Interviewer: The target is a putative adenylate kinase from Trypanosoma.

Target sequence: MADLSDNKFAYLKDKNIPQLMEYILQKLVTDLPENPMHYIGELMEEPVPPRIIVAGPPGSGKGTQCEAIAEKFGVVHISTGDLIREEATADTEEGRELAQLMEEGDLVPDEFISQLVYRRLQKDDAKRFGWLLDGFPRSKQQAMELDTWMCPPHLFILLDVADEEVFKRIEHRRADPVTGNVYHLIFNPPPKSDKELWNRLVQRTDDHRDTVAKRLEVYREEISWLMGHYGGITEVVDGNQGIRAVTADVLKTVESRLLR

Starting binder: EEESEEEERERFREEILKRMKRLKEVLRENRGSFNPTQVRALKALLEIFYEFFAEVFGDSRIREIFEEIMDLLDALQ

Predicted complex (target, then binder):
């Protein structure tokens, strides 16, 4: 039977009190209201904008889950992939340099990725509606950089997918180079009647087994540290389930962890 | 494998310490910005949260970081 201290620990955890404390105190420090107690009263009349990180191995379906979260909760979905593509089309020196790197097949430096994420988090929509980071942080250094940006996350969701299941999901993934559409030969095949589509499908270089194995190794090394770093706010979701069951669990997890 | 209750408490304790340390750095970086009313409000709220954390955790590290923050706030007056 829980004693009084155990009940209060459960309350602190279940009601996200440390996250709420930090949000309130940070708002006071940054906004410098003339009447602090009145301001806190007004602040608490509105939902706290959620700050969510979603992590998972390659092939985990992370993007699909992020879209579902953004749709249901109204947070801004911030994907590093999208940010890179958008910047590469910008009429800026950085955009042109990035576009050249991508054209030459070079890796995008982590510094550029961090700068893109930082700038995106400063936009009014992310501040007002909250955000969902997809693909960032991926490493210890990126997580430590995020710590300095005055927007600490409230929830870290890990999509837990076994390596064997990752390989299974990626093995049959195909792309149509004409339309850009992605198919899965088992779970989302193209129409059987469209023989031209079937004939032109390709397996992306990133989906080859040796490449996936290397990406998984890097992911497993980094995720171990990230889970420890975010241990007080981590929720693990079984990603080995069918996509609808994973989505139901993810949405329930986010709903239970919102700061109200 | 499920995390033990002691491991869960330690992970949560570390989360509180991390957030308090971050608050200390934010205050240090903004030390020229506060008037006495704002300092008193920050101290009062921090005392309330500290008392709650101290009741749940008898942790000297939480007490130490709290005292460091209060010393910083006292120096701002």
């Amino acid at each position: 039977m829980a004693d009084l201290s155990d009940n209060k620990f459960a309350y602190l955890k279940d009601k996200n009190i440390p996250q709420l404390m930090e949000y309130i105190l940070q708002k006071l420090v940054t906004d410098l209201p003339e009447n602090p107690m009145h301001y806190i009263g007004e602040l608490m009349e509105e939902p706290v904008p959620p700050r969510i990180i979603v992590a998972g191995p390659p092939g985990s379906g992370k993007g699909t889950q992020c879209e579902a979260i953004a749709e249901k909760f109204g947070v801004v979905h911030i994907s590093t992939g999208d940010l890179i593509r958008e910047e590469a089309t910008a009429d800026t020196e950085e955009g042109r340099e990035l576009a050249q790197l991508m054209e030459e097949g070079d890796l995008v430096p982590d510094e550029f990725i961090s700068q893109l994420v930082y700038r995106r988090l400063q936009k009014d929509d992310a501040k007002r509606f909250g955000w969902l980071l997809d693909g960032f942080p991926r490493s210890k250094q990126q997580a430590m950089e995020l710590d300095t940006w005055m927007c600490p996350p409230h929830l870290f969701i890990l999509l837990d997918v076994a390596d064997e299941e990752v390989f299974k999901r990626i093995e049959h993934r195909r792309a149509d180079p004409v339309t850009g559409n992605v198919y899965h030969l088992i779970f989302n095949p193209p129409p059987k009647s469209d023989k031209e589509l079937w004939n032109r499908l390709v397996q992306r270089t990133d989906d080859h087994r040796d490449t996936v194995a290397k990406r998984l190794e890097v992911y497993r090394e980094e995720i171990s540290w990230l889970m420890g770093h975010y241990g007080g706010i981590t929720e693990v979701v079984d990603g080995n389930q069918g996509i609808r069951a994973v989505t139901a669990d993810v949405l329930k997890t986010v709903e239970s962890r919102l700061l109200r | 494998e499920e995390e033990s209750e002691e491991e869960e408490r330690e992970r949560f304790r570390e989360e509180i310490l991390k957030r308090m340390k971050r608050l200390k750095e934010v205050l240090r970086e903004n030390r020229g910005s506060f008037n006495p009313t704002q300092v008193r409000a920050l101290k009062a709220l921090l005392e309330i949260f500290y008392e709650f954390f101290a009741e749940v955790f008898g942790d000297s590290r939480i007490r130490e970081i709290f005292e460091e923050i209060m010393d910083l706030l006292d120096a701002l007056q």

Designer: All structures and binding effects discussed here are computed, and none is measured.

Interviewer: The first step makes E8F, F12Q, V26M and F53M in the binder. What happens?

Designer: It is predicted to bind more weakly, and no reliable placement on the target emerges. Originally, binder E8 forms a salt bridge with target K13, V26 touches target V29 and M150, and F12 and F53 share target L12. Losing a charge pair and aromatic contacts could hurt, but no substitution can be singled out.

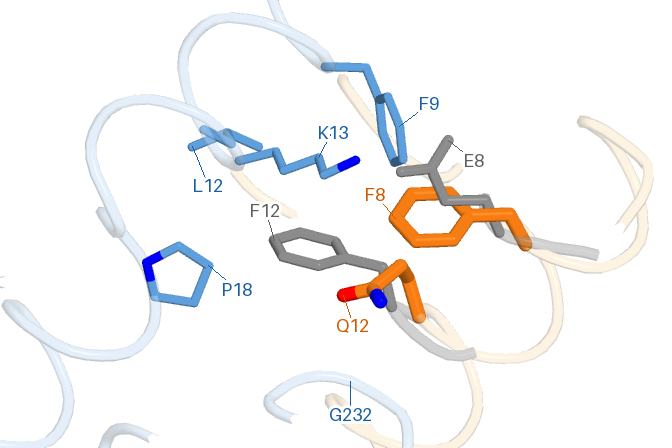
Binder F12Q and E8F near target F9, L12, K13 and P18, with old side chains gray, new ones orange and target residues blue. The close-ups each come from a single predicted structure, whose polar contacts are dashed; some don't hold up in repeat predictions, and the text doesn't count them.

Interviewer: What about R11I, in the binder's first helix?

Designer: Predicted affinity is about the same. Isoleucine rests against target G231 as arginine does, so the positive charge seems dispensable. The starting design remains the current lead.

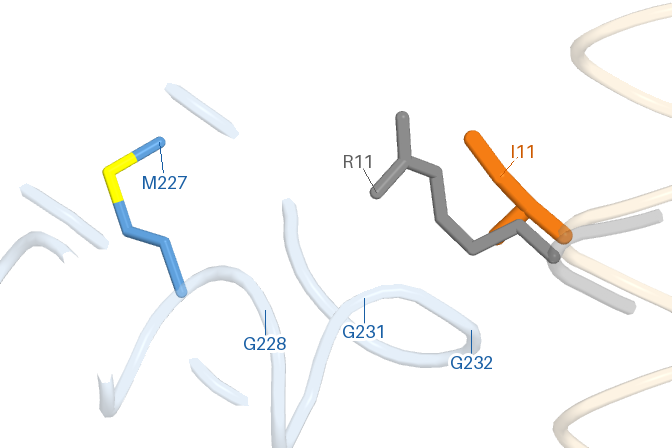
Binder R11I near target G231 and G232.

Interviewer: And E15I, one helical turn along?

Designer: That is expected to hurt, so it is dropped. Binder E15 lies against target G232, while the variant's position is uncertain. Glutamate may suit this loop's polar backbone better than a branched hydrophobic group does.

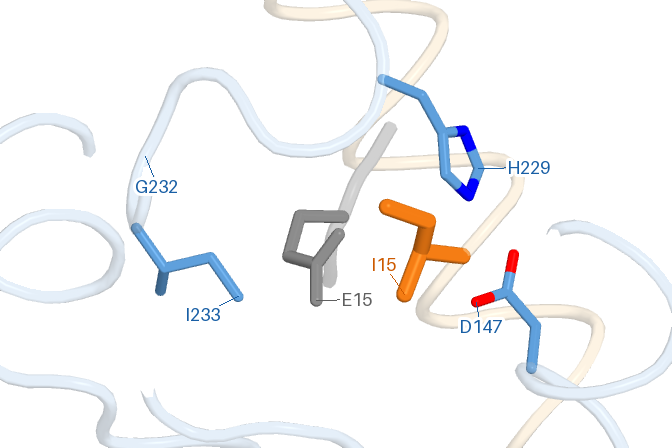
Binder E15I near target H229, G232 and I233.

Interviewer: How do R11V and E55A fare together?

Designer: The pair is predicted to bind more tightly and becomes the current lead. Valine keeps the contact with target G231. In the second helix, A55 gives up a salt bridge to target K8 and only grazes K8 and S5. The contacts don't explain the gain, though that salt bridge appears unnecessary.

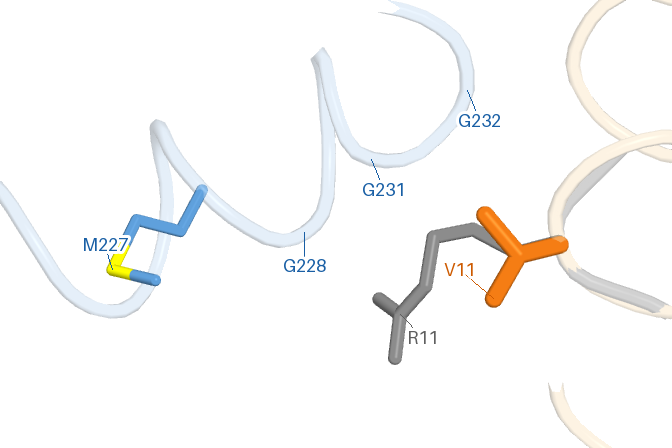
Binder R11V near target G231 and G232.

Interviewer: Next come E8R, V11I, E15V and F34Y.

Designer: Predicted affinity is far lower, with no dependable bound structure, so none is kept. E8R puts a positive charge where the binder pairs with target K13, and E15V again replaces the glutamate beside target G232 with a branched hydrophobic residue. Both are plausible causes, though V11I by target G231 and F34Y by target V29 and L32 may contribute.

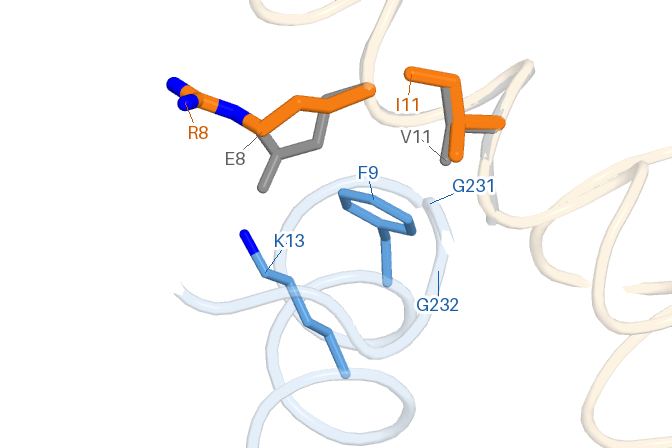
Binder E8R and V11I, laid onto the earlier design's pose, near target F9, K13, G231 and G232.

Interviewer: What do L45I and V56T do in the second helix?

Designer: They are expected to help, and both enter the current lead. I45 meets target L25, M37 and I40, as leucine does. T56 preserves the backbone hydrogen bond to target S5 and the contacts with K8, F9 and L12. With the partners unchanged, a subtler difference in fit may be responsible.

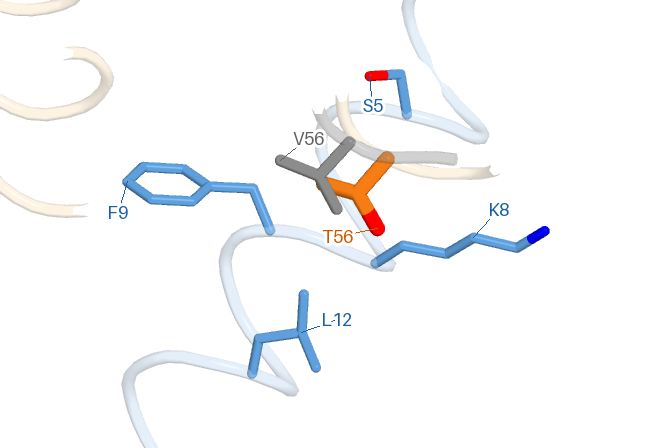
Binder V56T near target S5, K8, F9 and L12.

Interviewer: And F12Y with F34M?

Designer: This variant is predicted to bind worse and is set aside. Y12 still reaches target F9, L12 and K13 but loses P18, as does binder F53. M34, in the binder's loop, only brushes target L32, whereas phenylalanine covers both V29 and L32. Thinner hydrophobic contact at either site could explain it.

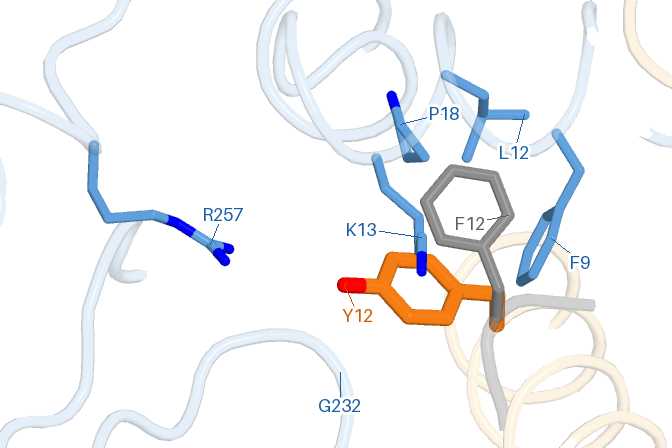
Binder F12Y near target F9, L12, K13 and P18.

Interviewer: What about S33W and Q38I, on either side of that loop?

Designer: Predicted affinity is lower, so the current lead stands. W33 makes fuller contact with target L32, and I38 touches target L32 and P33. However, isoleucine cannot make glutamine's hydrogen bond to the L32 backbone. That loss may outweigh the added hydrophobic contact, though the tryptophan could also be at fault.

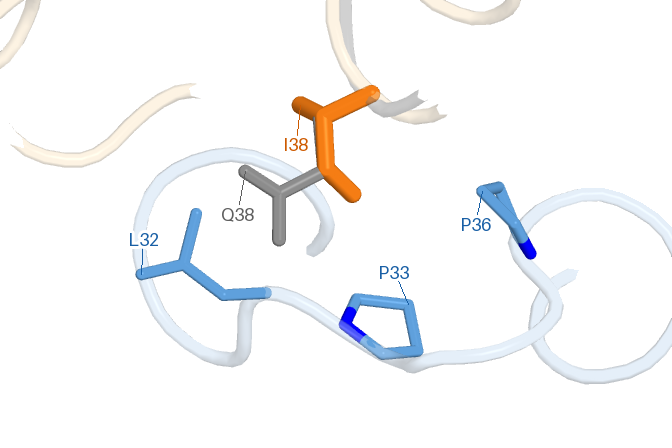
Binder Q38I near target L32, P33 and P36.

Interviewer: The next step combines R9K, F34M, F52G and T56V.

Designer: It is predicted to bind far more weakly and is discarded. Glycine removes the ring that lies against target K8, Y11 and L12, and may also destabilize the helix. K9 keeps the salt bridge to target D6, but both K9 and V56 lose hydrogen bonds to target S5. M34 again loses target V29. F52G is a likely contributor among several.

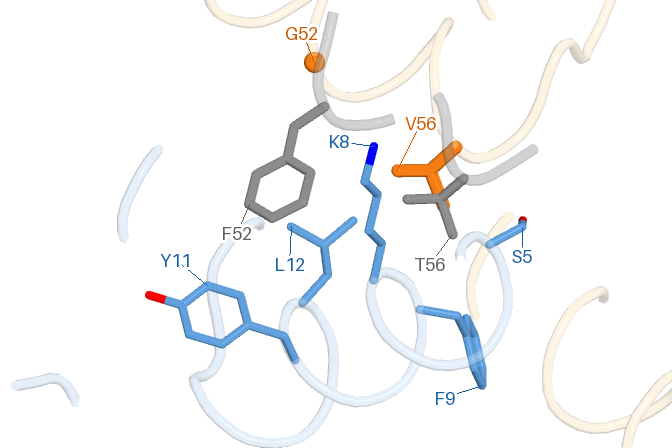
Binder T56V and F52G near target S5, K8, F9, Y11 and L12.

Interviewer: What does L42K do alone?

Designer: It is expected to hurt greatly, and the binder no longer settles into a trustworthy position. Binder L42 sits against target L28 and V29, where lysine would presumably bury a charge without a partner. Leucine stays.

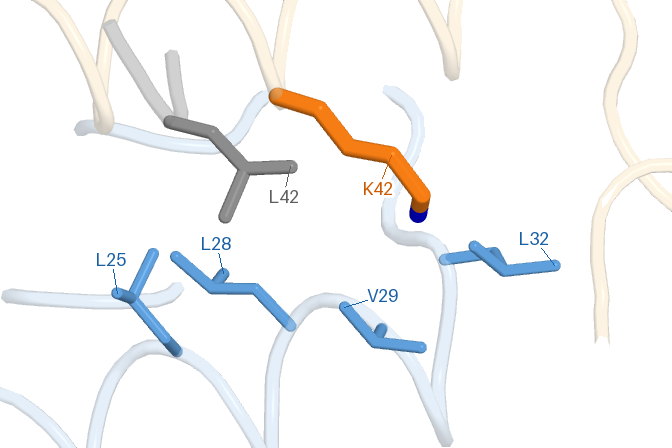
Binder L42K near target L25, L28, V29 and L32.

Interviewer: And Q38H?

Designer: Predicted affinity is higher, making this the current lead. Histidine keeps the contact with target L32 and hydrogen bonds to the backbone of P33, where glutamine bonds to that of L32. A flat ring that also donates a hydrogen bond seems to suit this target loop, and isoleucine offers neither feature.

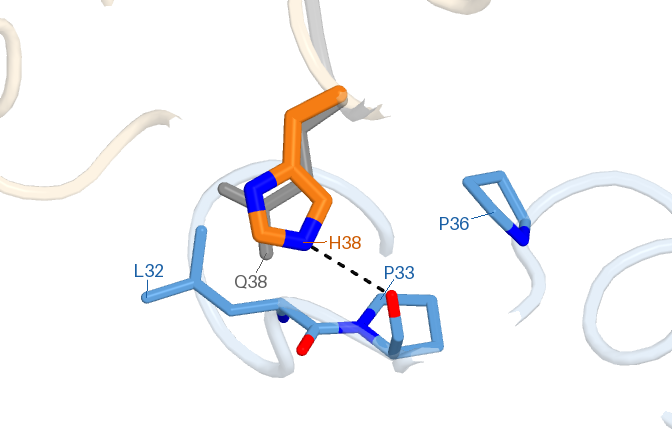
Binder Q38H near target L32, P33 and P36.

Interviewer: How about E8Q?

Designer: Predicted binding is essentially unchanged, and E8 stays. Glutamine gives up the salt bridge with target K13 and only skims K13 and F9, so that charge pair probably contributes little.

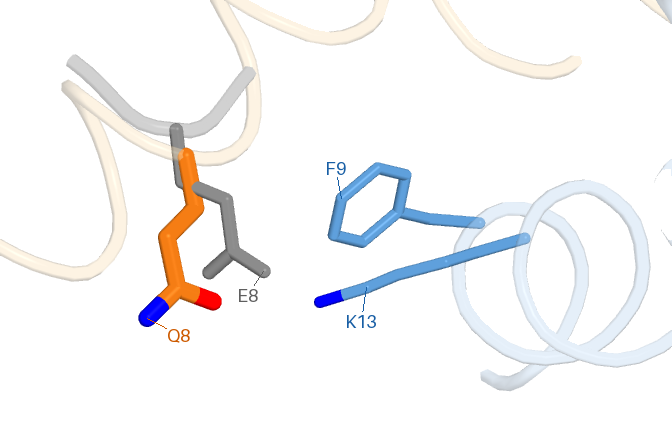
Binder E8Q near target F9 and K13.

Interviewer: What comes of V11A, L42Y, L46A and F49W?

Designer: The combination is predicted to bind much worse and is dropped. A11 still meets target G231, and Y42 adds target L25 to its contact with L28. But A46 loses L25, and W49 keeps target M21 while losing I17 and I24. Binder I45 and F52 also shed contacts, suggesting that the resized side chains disturb how the second helix sits.

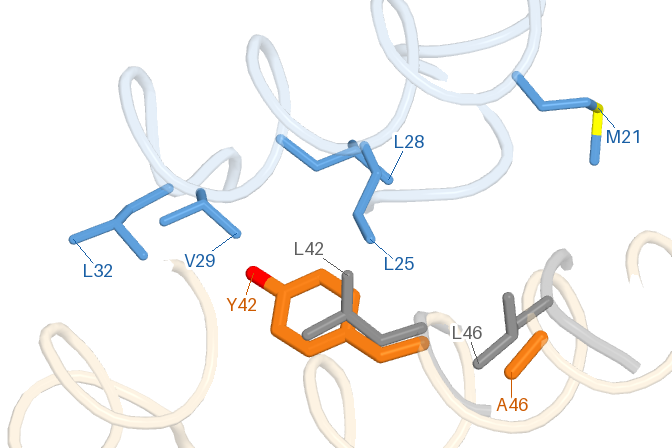
Binder L42Y and L46A near target M21, L25, L28 and V29.

Interviewer: And T56V by itself?

Designer: It makes no real difference to predicted affinity, so T56 stays. Valine has the same target partners, and the bond to target S5 survives, as it runs through the backbone. This hints that L45I supplies the earlier gain from L45I and V56T.

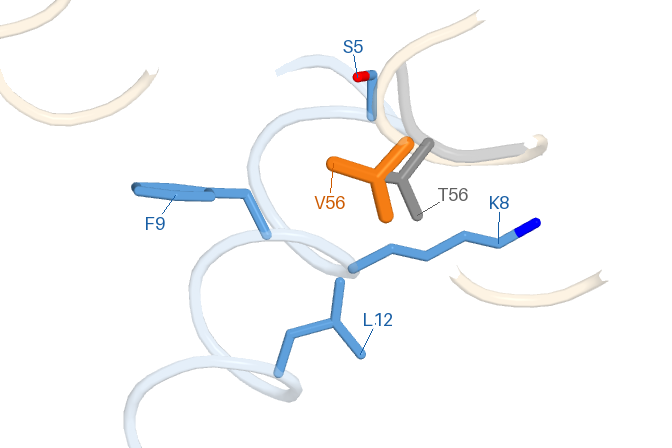
Binder T56V near target S5, K8, F9 and L12.

Interviewer: What about L42A with F52I?

Designer: The pair is predicted to bind about as well and is not adopted. A42 only grazes target L25 and L28, while I52 keeps target L12 but loses K8 and Y11. New contacts from binder M20, F34 and A41 may compensate. Position 42 apparently accepts a smaller side chain more readily than a positive charge.

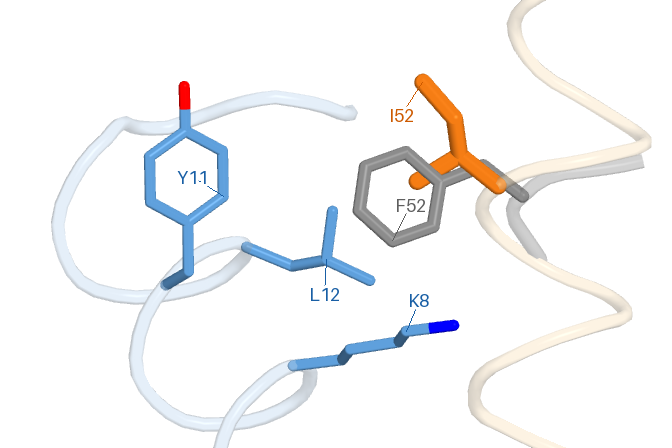
Binder F52I near target K8, Y11 and L12.

Interviewer: Next are E5H, L17I, L23I and S33E, all in the first helix.

Designer: Together they are predicted to bind better and become the current lead. Binder E5 has no lasting target contact, whereas H5 hydrogen bonds to target D6 and touches F9. I23 reaches target M21 and E22 as well as L25, although binder L46 loses L25. Binder I17 stays off the interface, and E33 keeps the contact with target L32. E5H and L23I look the likeliest contributors, but neither is isolated.

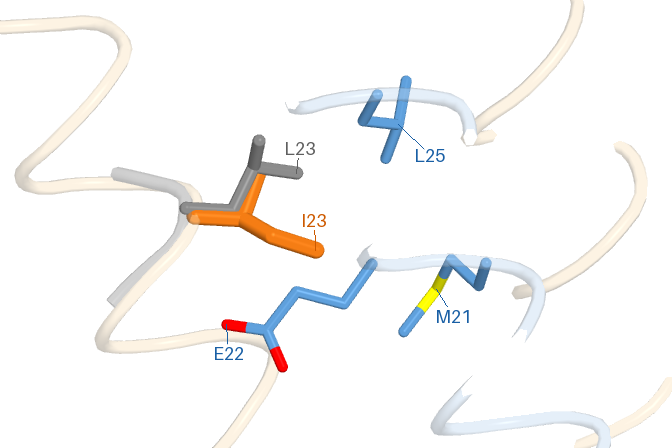
Binder L23I near target M21, E22 and L25.

Interviewer: And F49W with T56V?

Designer: Predicted affinity is lower, so neither is kept. W49 again loses target I17 and I24, now lying against M21 and L25. Binder F53 also loses target I17, and binder K18 loses a hydrogen bond to target H229. V56 keeps its contacts and is neutral alone in the earlier step, so the larger ring is the probable cause.

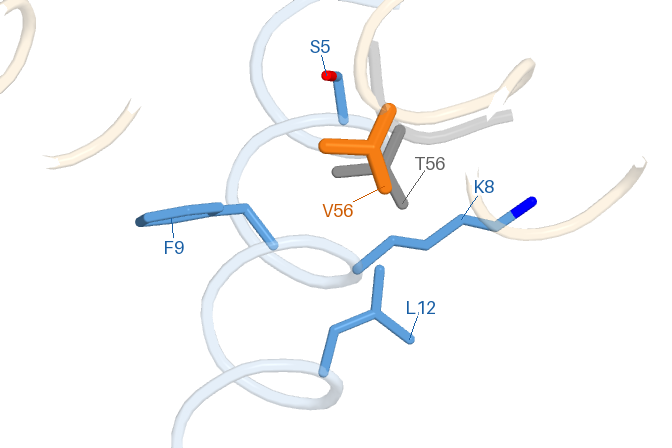
Binder T56V near target S5, K8, F9 and L12.

Interviewer: What about E8Q with T56V?

Designer: Predicted binding stays about level, and the current lead is retained. Q8 again forgoes the salt bridge to target K13, and V56 keeps threonine's partners, while binder A55 slips off target K8. Both substitutions seem as tolerable together as apart.

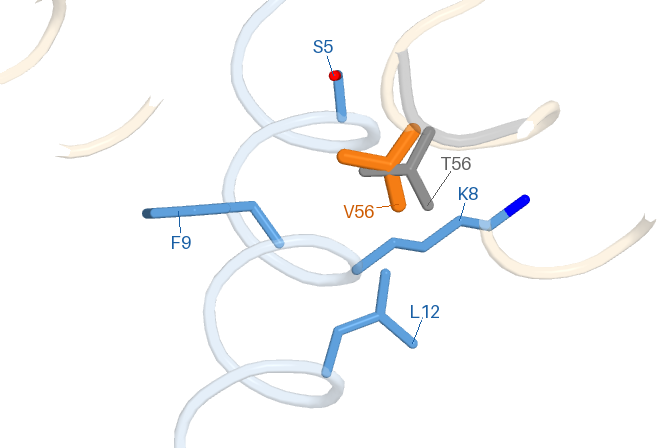
Binder T56V near target S5, K8, F9 and L12.

Interviewer: Which design is best overall?

Designer: The one carrying E5H, R11V, L17I, L23I, S33E, Q38H, L45I, E55A and V56T. It is predicted to bind far more tightly than the start, with a confidently modelled interface.

Final binder: EEESHEEEREVFREEIIKRMKRIKEVLRENRGEFNPTHVRALKAILEIFYEFFAATFGDSRIREIFEEIMDLLDALQ

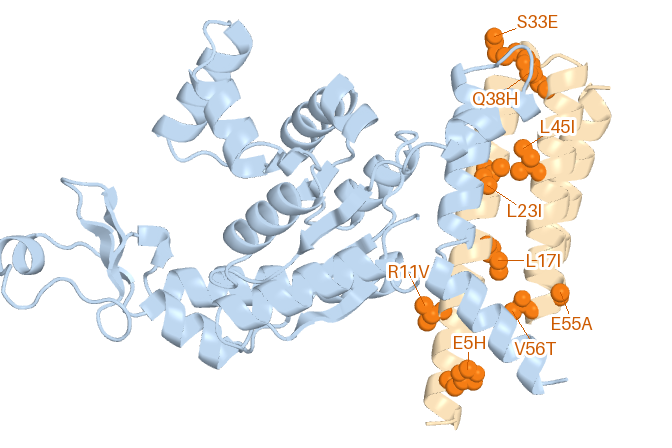
The whole final complex, with the target pale blue, the binder pale orange and side chains that differ from the start as orange spheres.

Interviewer: What does this target want from a binder?

Designer: The predictions favor a hydrophobic face along both helices and their connecting loop. Binder F12, F49, F52 and F53 cover the patch around target L12, I17 and M21, while I23, F34, L42 and I45 continue across target L25, L28, V29 and L32. Phenylalanine is the best-supported choice at binder positions 12, 34 and 49, and isoleucine at 23 and 45, though that evidence comes from combined substitutions.

Among polar residues, they favor histidine at binder position 38 for the target's loop backbone, glutamate at 15, and possibly histidine at 5. Binder R9, R19 and R22 pair with target D6, E22 and D147 in the model, but their individual worth is untested. Binder position 8 accepts glutamate or glutamine, and 56 accepts threonine or valine.

The predictions argue against lysine at binder position 42 and isoleucine at 15. With less certainty, they also disfavor tryptophan at 49, glycine at 52, and a side chain unable to hydrogen bond at 38.